Biochemist: An arginine on a strand of the target, a DUF2442 domain-containing protein from Verrucomicrobiales, sits against two light-chain loops of our antibody Fv.

The target sequence is: MSTTLDTTQPTLQDCEVACLRVTEDFRLSLRFRDGLVAELDFRDDLAEDHGPMSEPLRDPAYFAQVAIEDGVLVWPHGYDIDPVTLHTWARQGYIA

The starting Fv is: VH: QVQLKESGPGLVAPSQSLSITCTVSGLSSTNYADNWVRQPPGKGLEWLGMILASGEKFYNSTLKSRLSISKDNSKSQIFLKMNSLQTIDDARYYCVRRDYGDDYSTYWGQGTLVTVSA VL: QAVVTQESALTTSPGETVTLTCRSSTGAVTRDHYVNWVQEKPDHLFTGLIGATNNRFPGVPARFSGSLIGDKAALTITGAQTEDEAIYFCALSYDFDWVFGGGTKLTVL

Folding the sequences together gives this model.
């Protein structure tokens, strides 16, 4: 079990969001604590059924109320996005 | 190795527009930010803005009204346009790639000198 | 607008340890400023050295290290060499903007 793992895997601290900007409907520009800057478009992802917690995000005015709490994107009703998942999407440039 | 080379007009008349092209060659990851930076003669560096691989743009807030950054992925080129040039805009202009797939390293072009004069 | 300040010039000798500093007009420099260090040599040759405060880029000699000391960012060259004679810039990120310091001219005699 001495196989070398790829050491480019970010830590949880690396995946914390430091700042954000809503640039267009369903588009976020993000900077992470490790310095990564990216833009993500949530339109197609939000069109899919992810259950009732994600449904309010389909209103672009409500989507724009996203905030950062302790490095995590959170909407006013309590929906959040796992920061490691968000960082993975940001690094690859799209939402999988 | 990624390499960057700037190409610009050399001389620009006052109040005219500047257009500079950065041509990117060599191997790079698909996730990066391409920056424009300038250095006035005998002075330090000033960040002008950047364009992400996605096409999203960010501008120096003090210069935003005069700047436009764009790109042509089919030609591996990034463009800087700056309007209303004055002699204060004399500088060597650089493109700089931050490669997130290469430990966030920066790669600098050689720069192109721009002089604003009649 | 934030102003980033560096020593204008420093002199050292081969084999000595020298520390260059970088301060922000807005307060203490933190990891959220993503401090970068860049070396300029003649003729306009720029080489990135360090990002995110202390992350040395691939191929950069181990004698270069970055840190936060008190309220400032620092670049330390441990065992300076004559080829380290250069101008060194720091850059700090404020949200999505970058601001460079004025540069430190390092002389190695």
């Amino acid at each position: 079990m001495s196989t070398t793992l790829d050491t480019t895997q970010p830590t949880l601290q690396d995946c914390e969001v430091a700042c954000l900007r809503v640039t267009e409907d369903f588009r976020l520009s993000l900077r992470f604590r490790d310095g990564l800057v990216a833009e993500l478009d949530f339109r197609d992802d939000l069109a899919e059924d992810h259950g009732p917690m994600s449904e309010p995000l389909r209103d672009p005015a409500y989507f724009a109320q996203v905030a950062i709490e302790d490095g995590v994107l959170v909407w006013p009703h309590g929906y959040d996005i796992d920061p490691v998942t968000l960082h993975t999407w940001a690094r690859q440039g799209y939402i999988a | 190795q990624v390499q960057l080379k700037e190409s610009g007009p050399g001389l620009v008349a006052p109040s005219q527009s500047l257009s500079i092209t950065c041509t990117v060659s060599g191997l790079s990851s698909t996730n990066y930010a391409d920056n424009w930076v300038r250095q006035p003669p005998g002075k330090g560096l000033e960040w002008l803005g950047m364009i992400l691989a996605s096409g999203e743009k960010f501008y120096n807030s003090t210069l935003k009204s005069r700047l436009s950054i764009s790109k042509d992925n089919s030609k591996s080129q990034i463009f800087l346009k700056m309007n209303s040039l004055q002699t204060i805009d004399d500088a060597r202009y650089y493109c700089v790639r931050r490669d997130y797939g290469d430990d966030y390293s920066t790669y600098w072009g050689q720069g192109t000198l721009v002089t604003v004069s009649a | 607008q934030a102003v980033v300040t560096q020593e204008s010039a420093l002199t050292t000798s081969p084999g000595e340890t020298v520390t260059l500093t970088c301060r922000s007009s807005t307060g203490a420099v933190t990891r959220d400023h993503y401090v970068n260090w860049v070396q300029e040599k003649p003729d306009h040759l720029f080489t990135g050295l360090i990002g995110a405060t202390n992350n040395r880029f691939p191929g950069v000699p181990a004698r270069f290290s970055g840190s936060l000391i008190g309220d400032k960012a620092a670049l330390t060259i441990t065992g300076a060499q004559t080829e380290d004679e250069a101008i060194y810039f720091c850059a700090l990120s404020y949200d999505f903007d970058w601001v460079f310091g004025g540069g430190t001219k390092l002389t190695v005699l």

Numbering runs sequentially along each chain, not by an antibody scheme. What is our evidence?

Structural biologist: Structures and binding changes alike are computed, with nothing measured at the bench.

Biochemist: Does combining heavy-chain F58Q with light-chain D32Y and D95Y disrupt association?

Structural biologist: Yes, predicted association is severely disrupted. The replacements remove the heavy-chain F58 ring from target R21, S29 and V37, and the light-chain D32 salt bridge to target R33. Light-chain D95 originally hydrogen-bonds to target R31 through its own backbone. The variant cannot be placed reliably, so its new contacts are unknown.

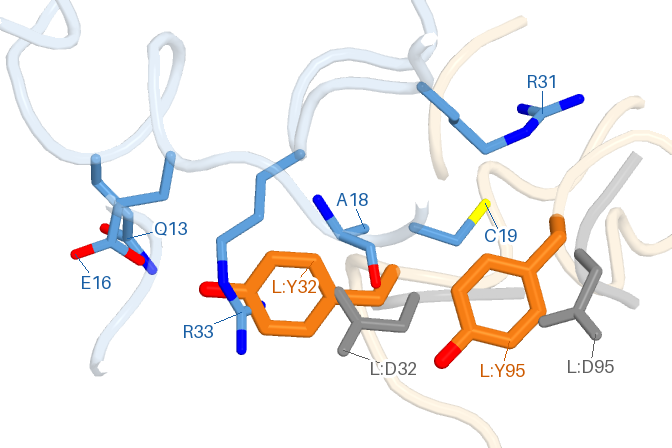
Light-chain D32Y and D95Y overlaid on the earlier pose, with old side chains gray, new ones orange and target residues, including C19, R31 and R33, blue. In every panel, a dashed line is a polar contact in that particular model; the text goes by what most predictions agree on, which may be fewer bonds.

Biochemist: With heavy-chain N31Q and L52E, does the Fv attach better?

Structural biologist: No, it is predicted to attach far less well. Heavy-chain Q31 still touches target R91 but loses the asparagine's hydrogen bonds to the A90 and R91 backbone. Heavy-chain E52 keeps the leucine's contacts with target V37 and A38 and adds a bond to the E39 backbone. Bringing two acids together may be costly.

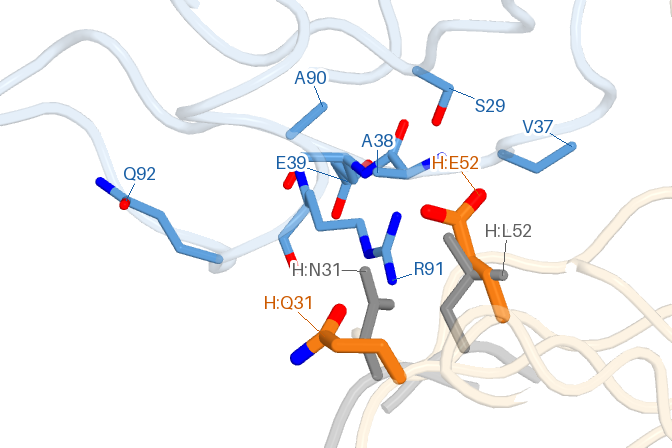
Heavy-chain L52E and N31Q with target V37, E39, A90 and R91.

Biochemist: How do heavy-chain F58Y and light-chain Y34F alter the interaction?

Structural biologist: The modelled interaction is enhanced. Heavy-chain Y58 stays against target R21, and its added hydroxyl suits target S29, where packing becomes a hydrogen bond. Light-chain F34, lacking a hydroxyl, keeps target R31, D34 and G35 and also reaches F32 and R33. Elsewhere, heavy-chain T30 and N31 gain bonds to the target backbone, while N31 and Y100 lose others. Either replacement could be responsible, and both carry forward in the best design so far.

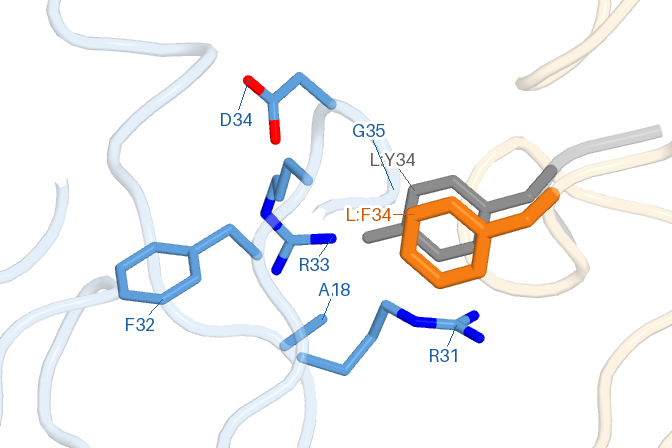
Light-chain Y34F with target R31 through G35.

Biochemist: Is adding heavy-chain Y58P and light-chain F96W harmful or helpful?

Structural biologist: Very harmful, by prediction, and no dependable pose emerges. Proline cannot supply the tyrosine's bond to target S29. Light-chain F96 lies across target C19, R21, S29, L30, R31 and V37, where tryptophan may be too bulky.

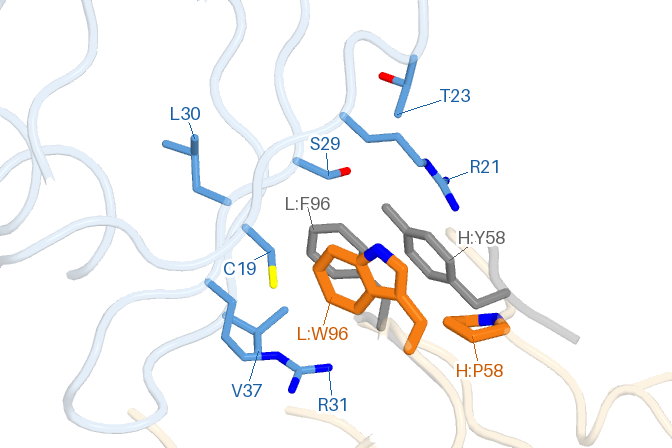
Light-chain F96W and heavy-chain Y58P with target C19, R21, S29 and V37.

Biochemist: Would the Fv bind better or worse after heavy-chain G101D and light-chain S93Q?

Structural biologist: Worse, the prediction says. Heavy-chain D101 turns a glancing contact with target R91 into a salt bridge, but light-chain Q93 merely rests against target R31, losing the serine's hydrogen bond. Heavy-chain T30 and N31 also lose their previous backbone partners. A new salt bridge need not improve the whole interface.

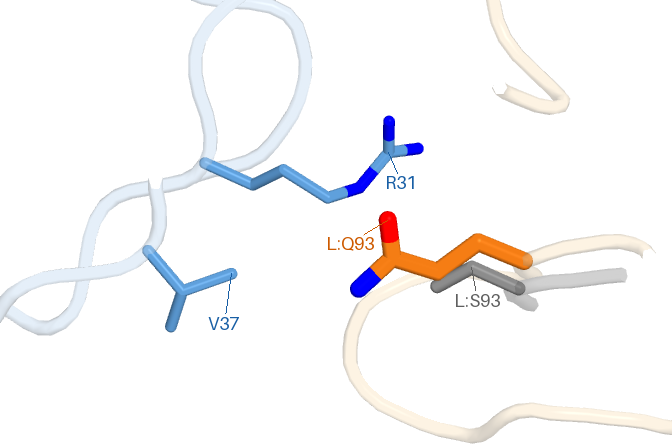
Light-chain S93Q with target R31 and V37.

Biochemist: Does heavy-chain Y58E with light-chain F34Y and F96V disrupt association?

Structural biologist: Yes, computed association suffers greatly, leaving the placement uncertain. Light-chain F34Y only restores the starting residue. The other replacements strip away both rings lying against target R21, which plausibly matters more.

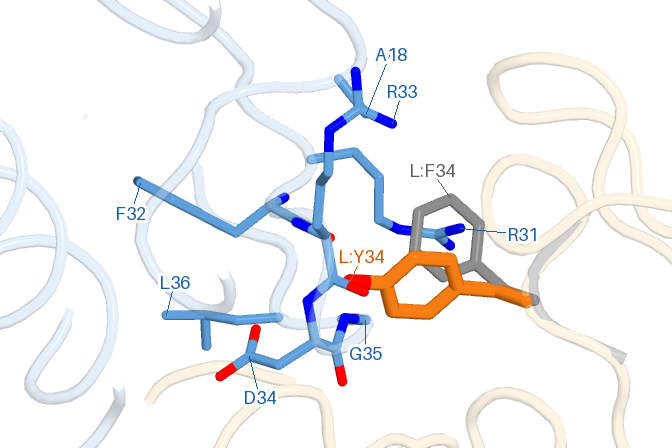
Light-chain F34Y overlaid on the earlier pose, with target R31 through L36.

Biochemist: Does it attach better with heavy-chain Y100L and Y104D?

Structural biologist: No, expected attachment is far poorer, with no trustworthy pose. Both tyrosines cover target L36, and heavy-chain Y104 hydrogen-bonds to target D34. Leucine offers less surface, and aspartate might repel that acid.

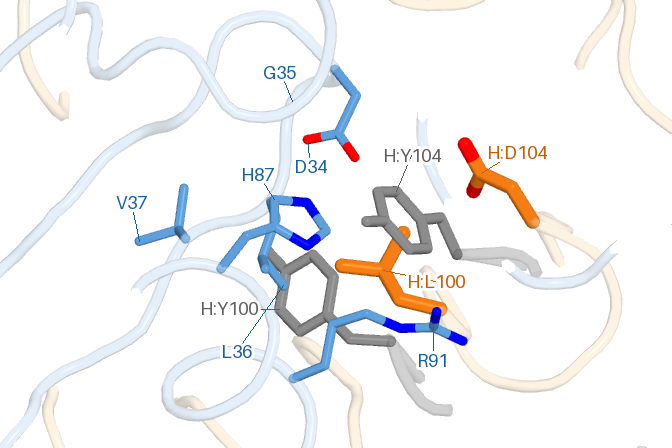
Heavy-chain Y100L and Y104D with target D34, L36, V37 and R91.

Biochemist: State how heavy-chain N31Q and Y100E alter the interaction.

Structural biologist: The predicted interaction is greatly diminished. Heavy-chain Q31 keeps the bond to the target backbone at A90 but loses it at V37. Heavy-chain E100 still touches target L36 and V37, exchanging a bond to R91 for one to the V37 backbone. A charge probably suits that hydrophobic patch less than a ring does.

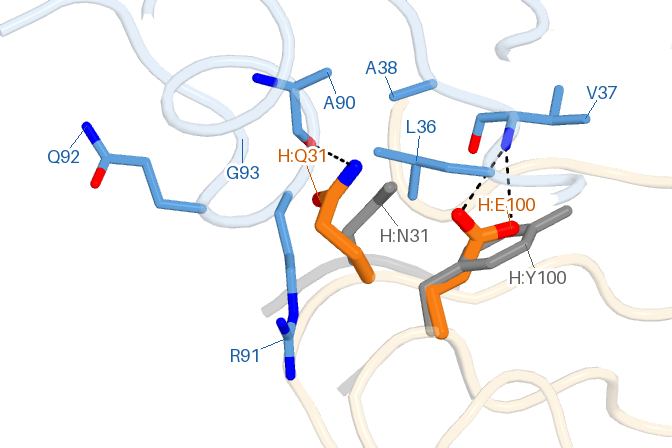
Heavy-chain N31Q and Y100E with target L36, V37, A90 and R91.

Biochemist: Is heavy-chain N31L with light-chain S93F and F96I harmful or helpful?

Structural biologist: Strongly harmful in the prediction, which settles on no clear arrangement. Leucine cannot make the asparagine's side-chain bonds to target V37 and A90, phenylalanine lacks the serine's hydroxyl for target R31, and isoleucine gives up a flat face against the strands.

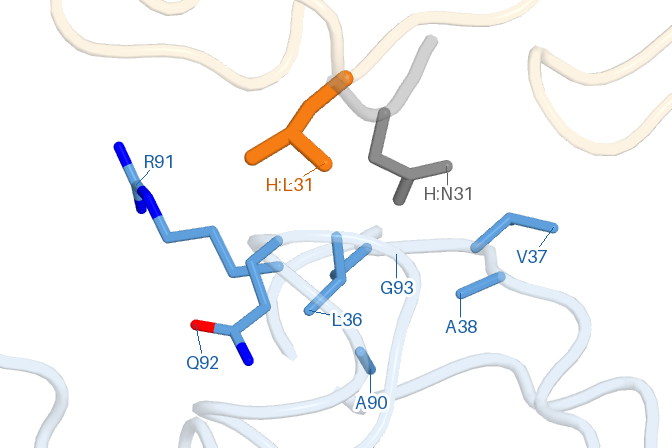
Heavy-chain N31L overlaid on the earlier pose, with target V37, A90 and G93.

Biochemist: Would binding be better or worse after light-chain R31Y and D95Y?

Structural biologist: Much worse, as modelled. Light-chain R31 only grazes target Q13 and R33, and its replacement finds no lasting partner. Light-chain Y95 keeps target C19 and adds a bond to the L20 backbone. These local changes hardly explain the result, though heavy-chain N31 loses its bond to target V37 and light-chain F96 leaves target R21.

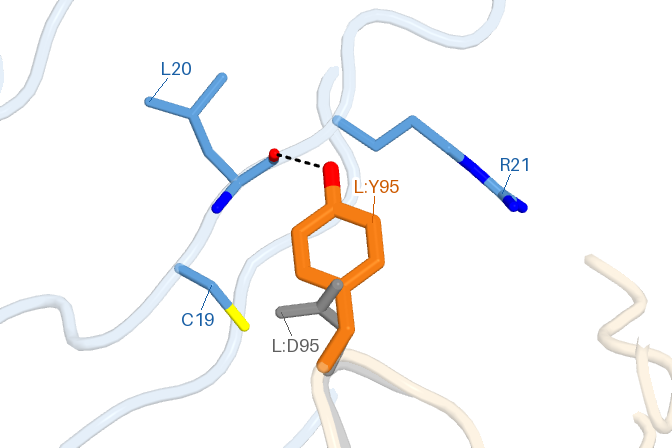
Light-chain D95Y with target C19, L20 and R21.

Biochemist: Do heavy-chain T30R and N31G disrupt association?

Structural biologist: Yes, severe disruption is predicted, without a reliable pose. The original pair hydrogen-bonds to the target backbone at Q92, V37 and A90. Glycine removes the amide and may loosen the loop, while arginine may be unwelcome near target R91.

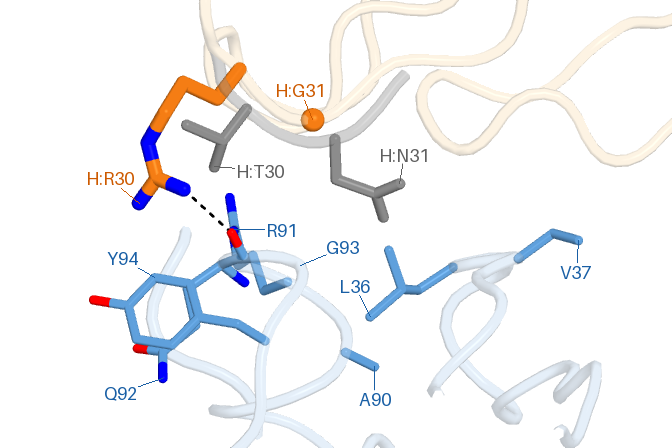
Heavy-chain N31G and T30R with target V37, A90, R91 and Q92.

Biochemist: Does it attach better after heavy-chain E56G and light-chain D32G?

Structural biologist: No, computed attachment is far weaker and the geometry unresolved. Removing heavy-chain E56 could relieve repulsion from target E39, but sacrifices packing on T23 and E39. The light-chain glycine also forfeits the salt bridge to target R33.

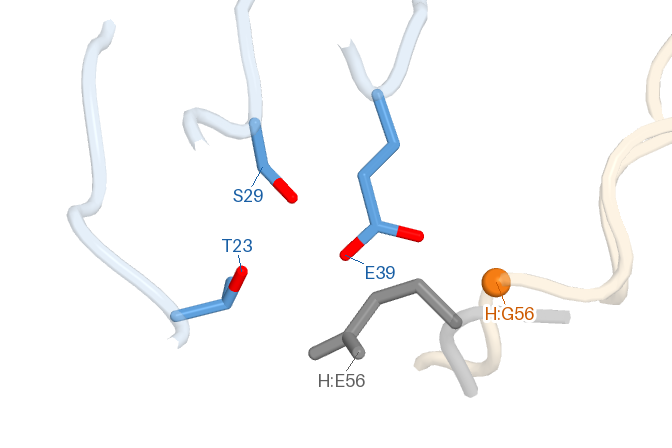
Heavy-chain E56G with target T23, S29 and E39.

Biochemist: How do heavy-chain T30L and light-chain S93Y alter the interaction?

Structural biologist: The modelled interaction is sharply diminished. Heavy-chain L30 loses the bond to the target Q92 backbone and finds no steady contact, while its neighbour N31 changes partners. Light-chain Y93 touches target R31 without the serine's hydrogen bond, perhaps because its hydroxyl extends too far.

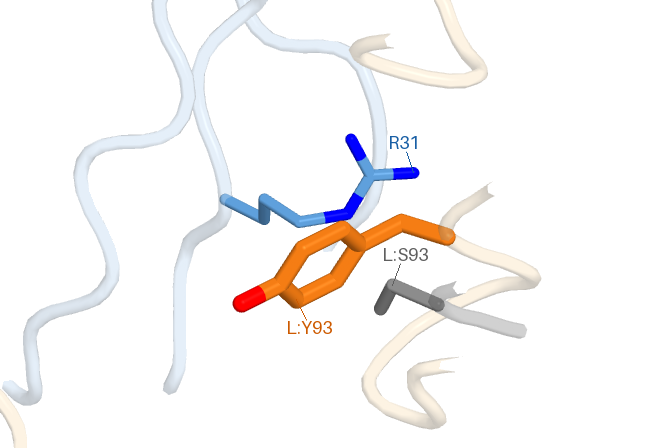
Light-chain S93Y with target R31.

Biochemist: Is heavy-chain Y58L with light-chain D32K and F34I harmful or helpful?

Structural biologist: Very harmful to predicted binding. Heavy-chain L58 only brushes target R21 and loses the S29 bond. Light-chain K32 replaces the salt bridge to target R33 with a like charge that scarcely reaches it, and light-chain I34 loses the ring's contacts with target F32 and D34.

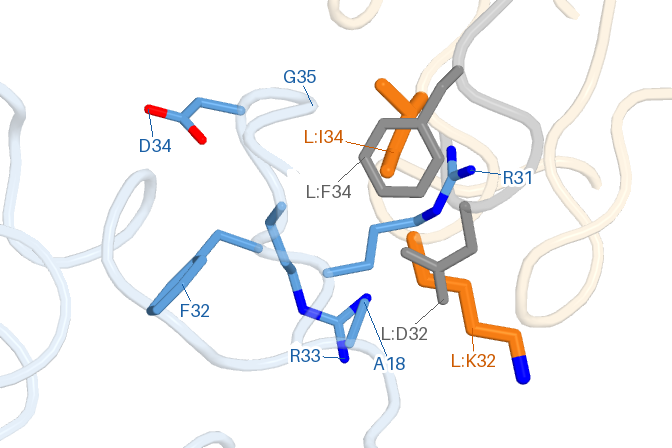
Light-chain F34I and D32K with target R31 through G35.

Biochemist: Would it bind better or worse with heavy-chain S54Y, D103G and Y104D?

Structural biologist: Far worse is the expectation, and the new contacts are uncertain. Heavy-chain S54 and Y104 hydrogen-bond to target E39 and D34 respectively, whereas heavy-chain D103 only skims target R91. Crowding the first acid and facing the second with another acid could both hurt.

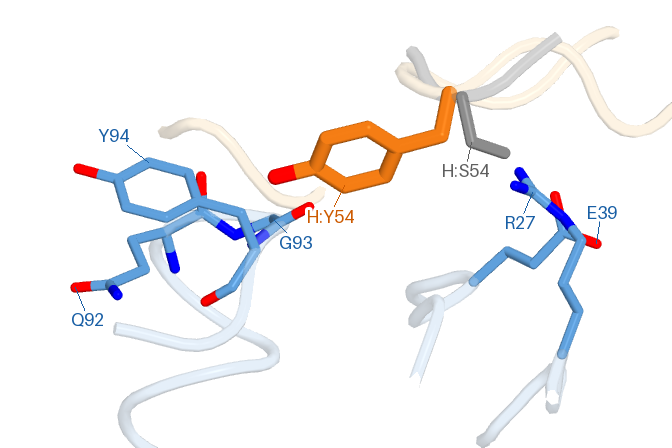
Heavy-chain S54Y overlaid on the earlier pose, with target R27 and E39.

Biochemist: Do heavy-chain N31Q and R98E with light-chain W98R disrupt association?

Structural biologist: No, predicted association is promoted, and all three replacements are kept. Heavy-chain R98 has no steady target partner, but E98 forms a salt bridge with target R31. Light-chain R98 brings a like charge near that arginine, which the tryptophan only grazes. Heavy-chain Q31 keeps the bond to target A90, loses the one to V37, and lies against L36 and R91. The salt bridge is a plausible cause, especially as N31Q also appears in poorer variants, but nothing isolates it.

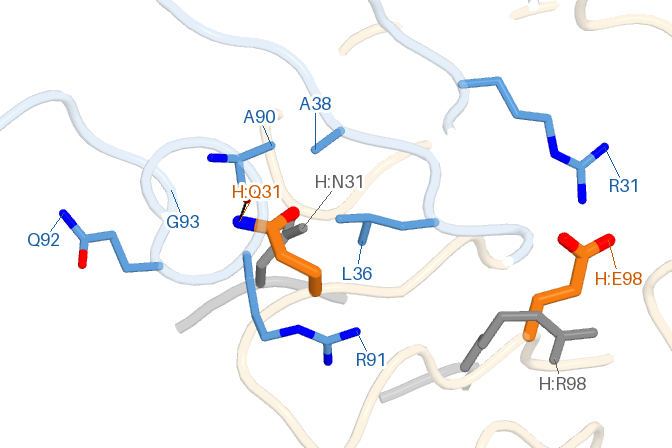
Heavy-chain N31Q and R98E with target R31, L36, A90 and R91.

Biochemist: Which design is best overall?

Structural biologist: That variant, predicted to bind far better than the start. It carries heavy-chain N31Q, F58Y and R98E with light-chain Y34F and W98R.

Its sequence is: VH: QVQLKESGPGLVAPSQSLSITCTVSGLSSTQYADNWVRQPPGKGLEWLGMILASGEKYYNSTLKSRLSISKDNSKSQIFLKMNSLQTIDDARYYCVREDYGDDYSTYWGQGTLVTVSA VL: QAVVTQESALTTSPGETVTLTCRSSTGAVTRDHFVNWVQEKPDHLFTGLIGATNNRFPGVPARFSGSLIGDKAALTITGAQTEDEAIYFCALSYDFDRVFGGGTKLTVL

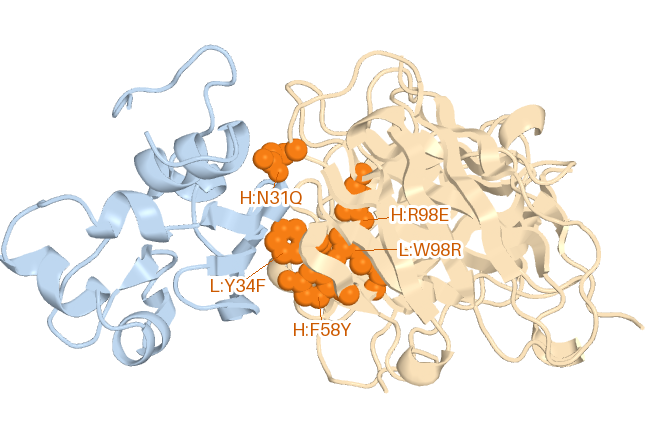
The final complex, with the target pale blue, the binder pale orange and side chains differing from the start as orange spheres.

Biochemist: What does this target want from a binder?

Structural biologist: The predictions favor acids for its arginines, with heavy-chain E98 at target R31 and light-chain D32 at target R33, plus the small hydroxyl of light-chain S93 at target R31. They favor aromatic cover: light-chain F96 and heavy-chain Y58 around target R21 and S29, light-chain F34 along the target's R31 to G35 stretch, and heavy-chain Y100 over target L36 and V37. Polar side chains at heavy-chain 30 and 31 suit the target backbone near A90 and R91.

They disfavor variants that remove those rings, enlarge light-chain S93, discard light-chain D32, or put acids at heavy-chain 52, 100 or 104. Since every variant combines replacements, each single-position preference remains an inference.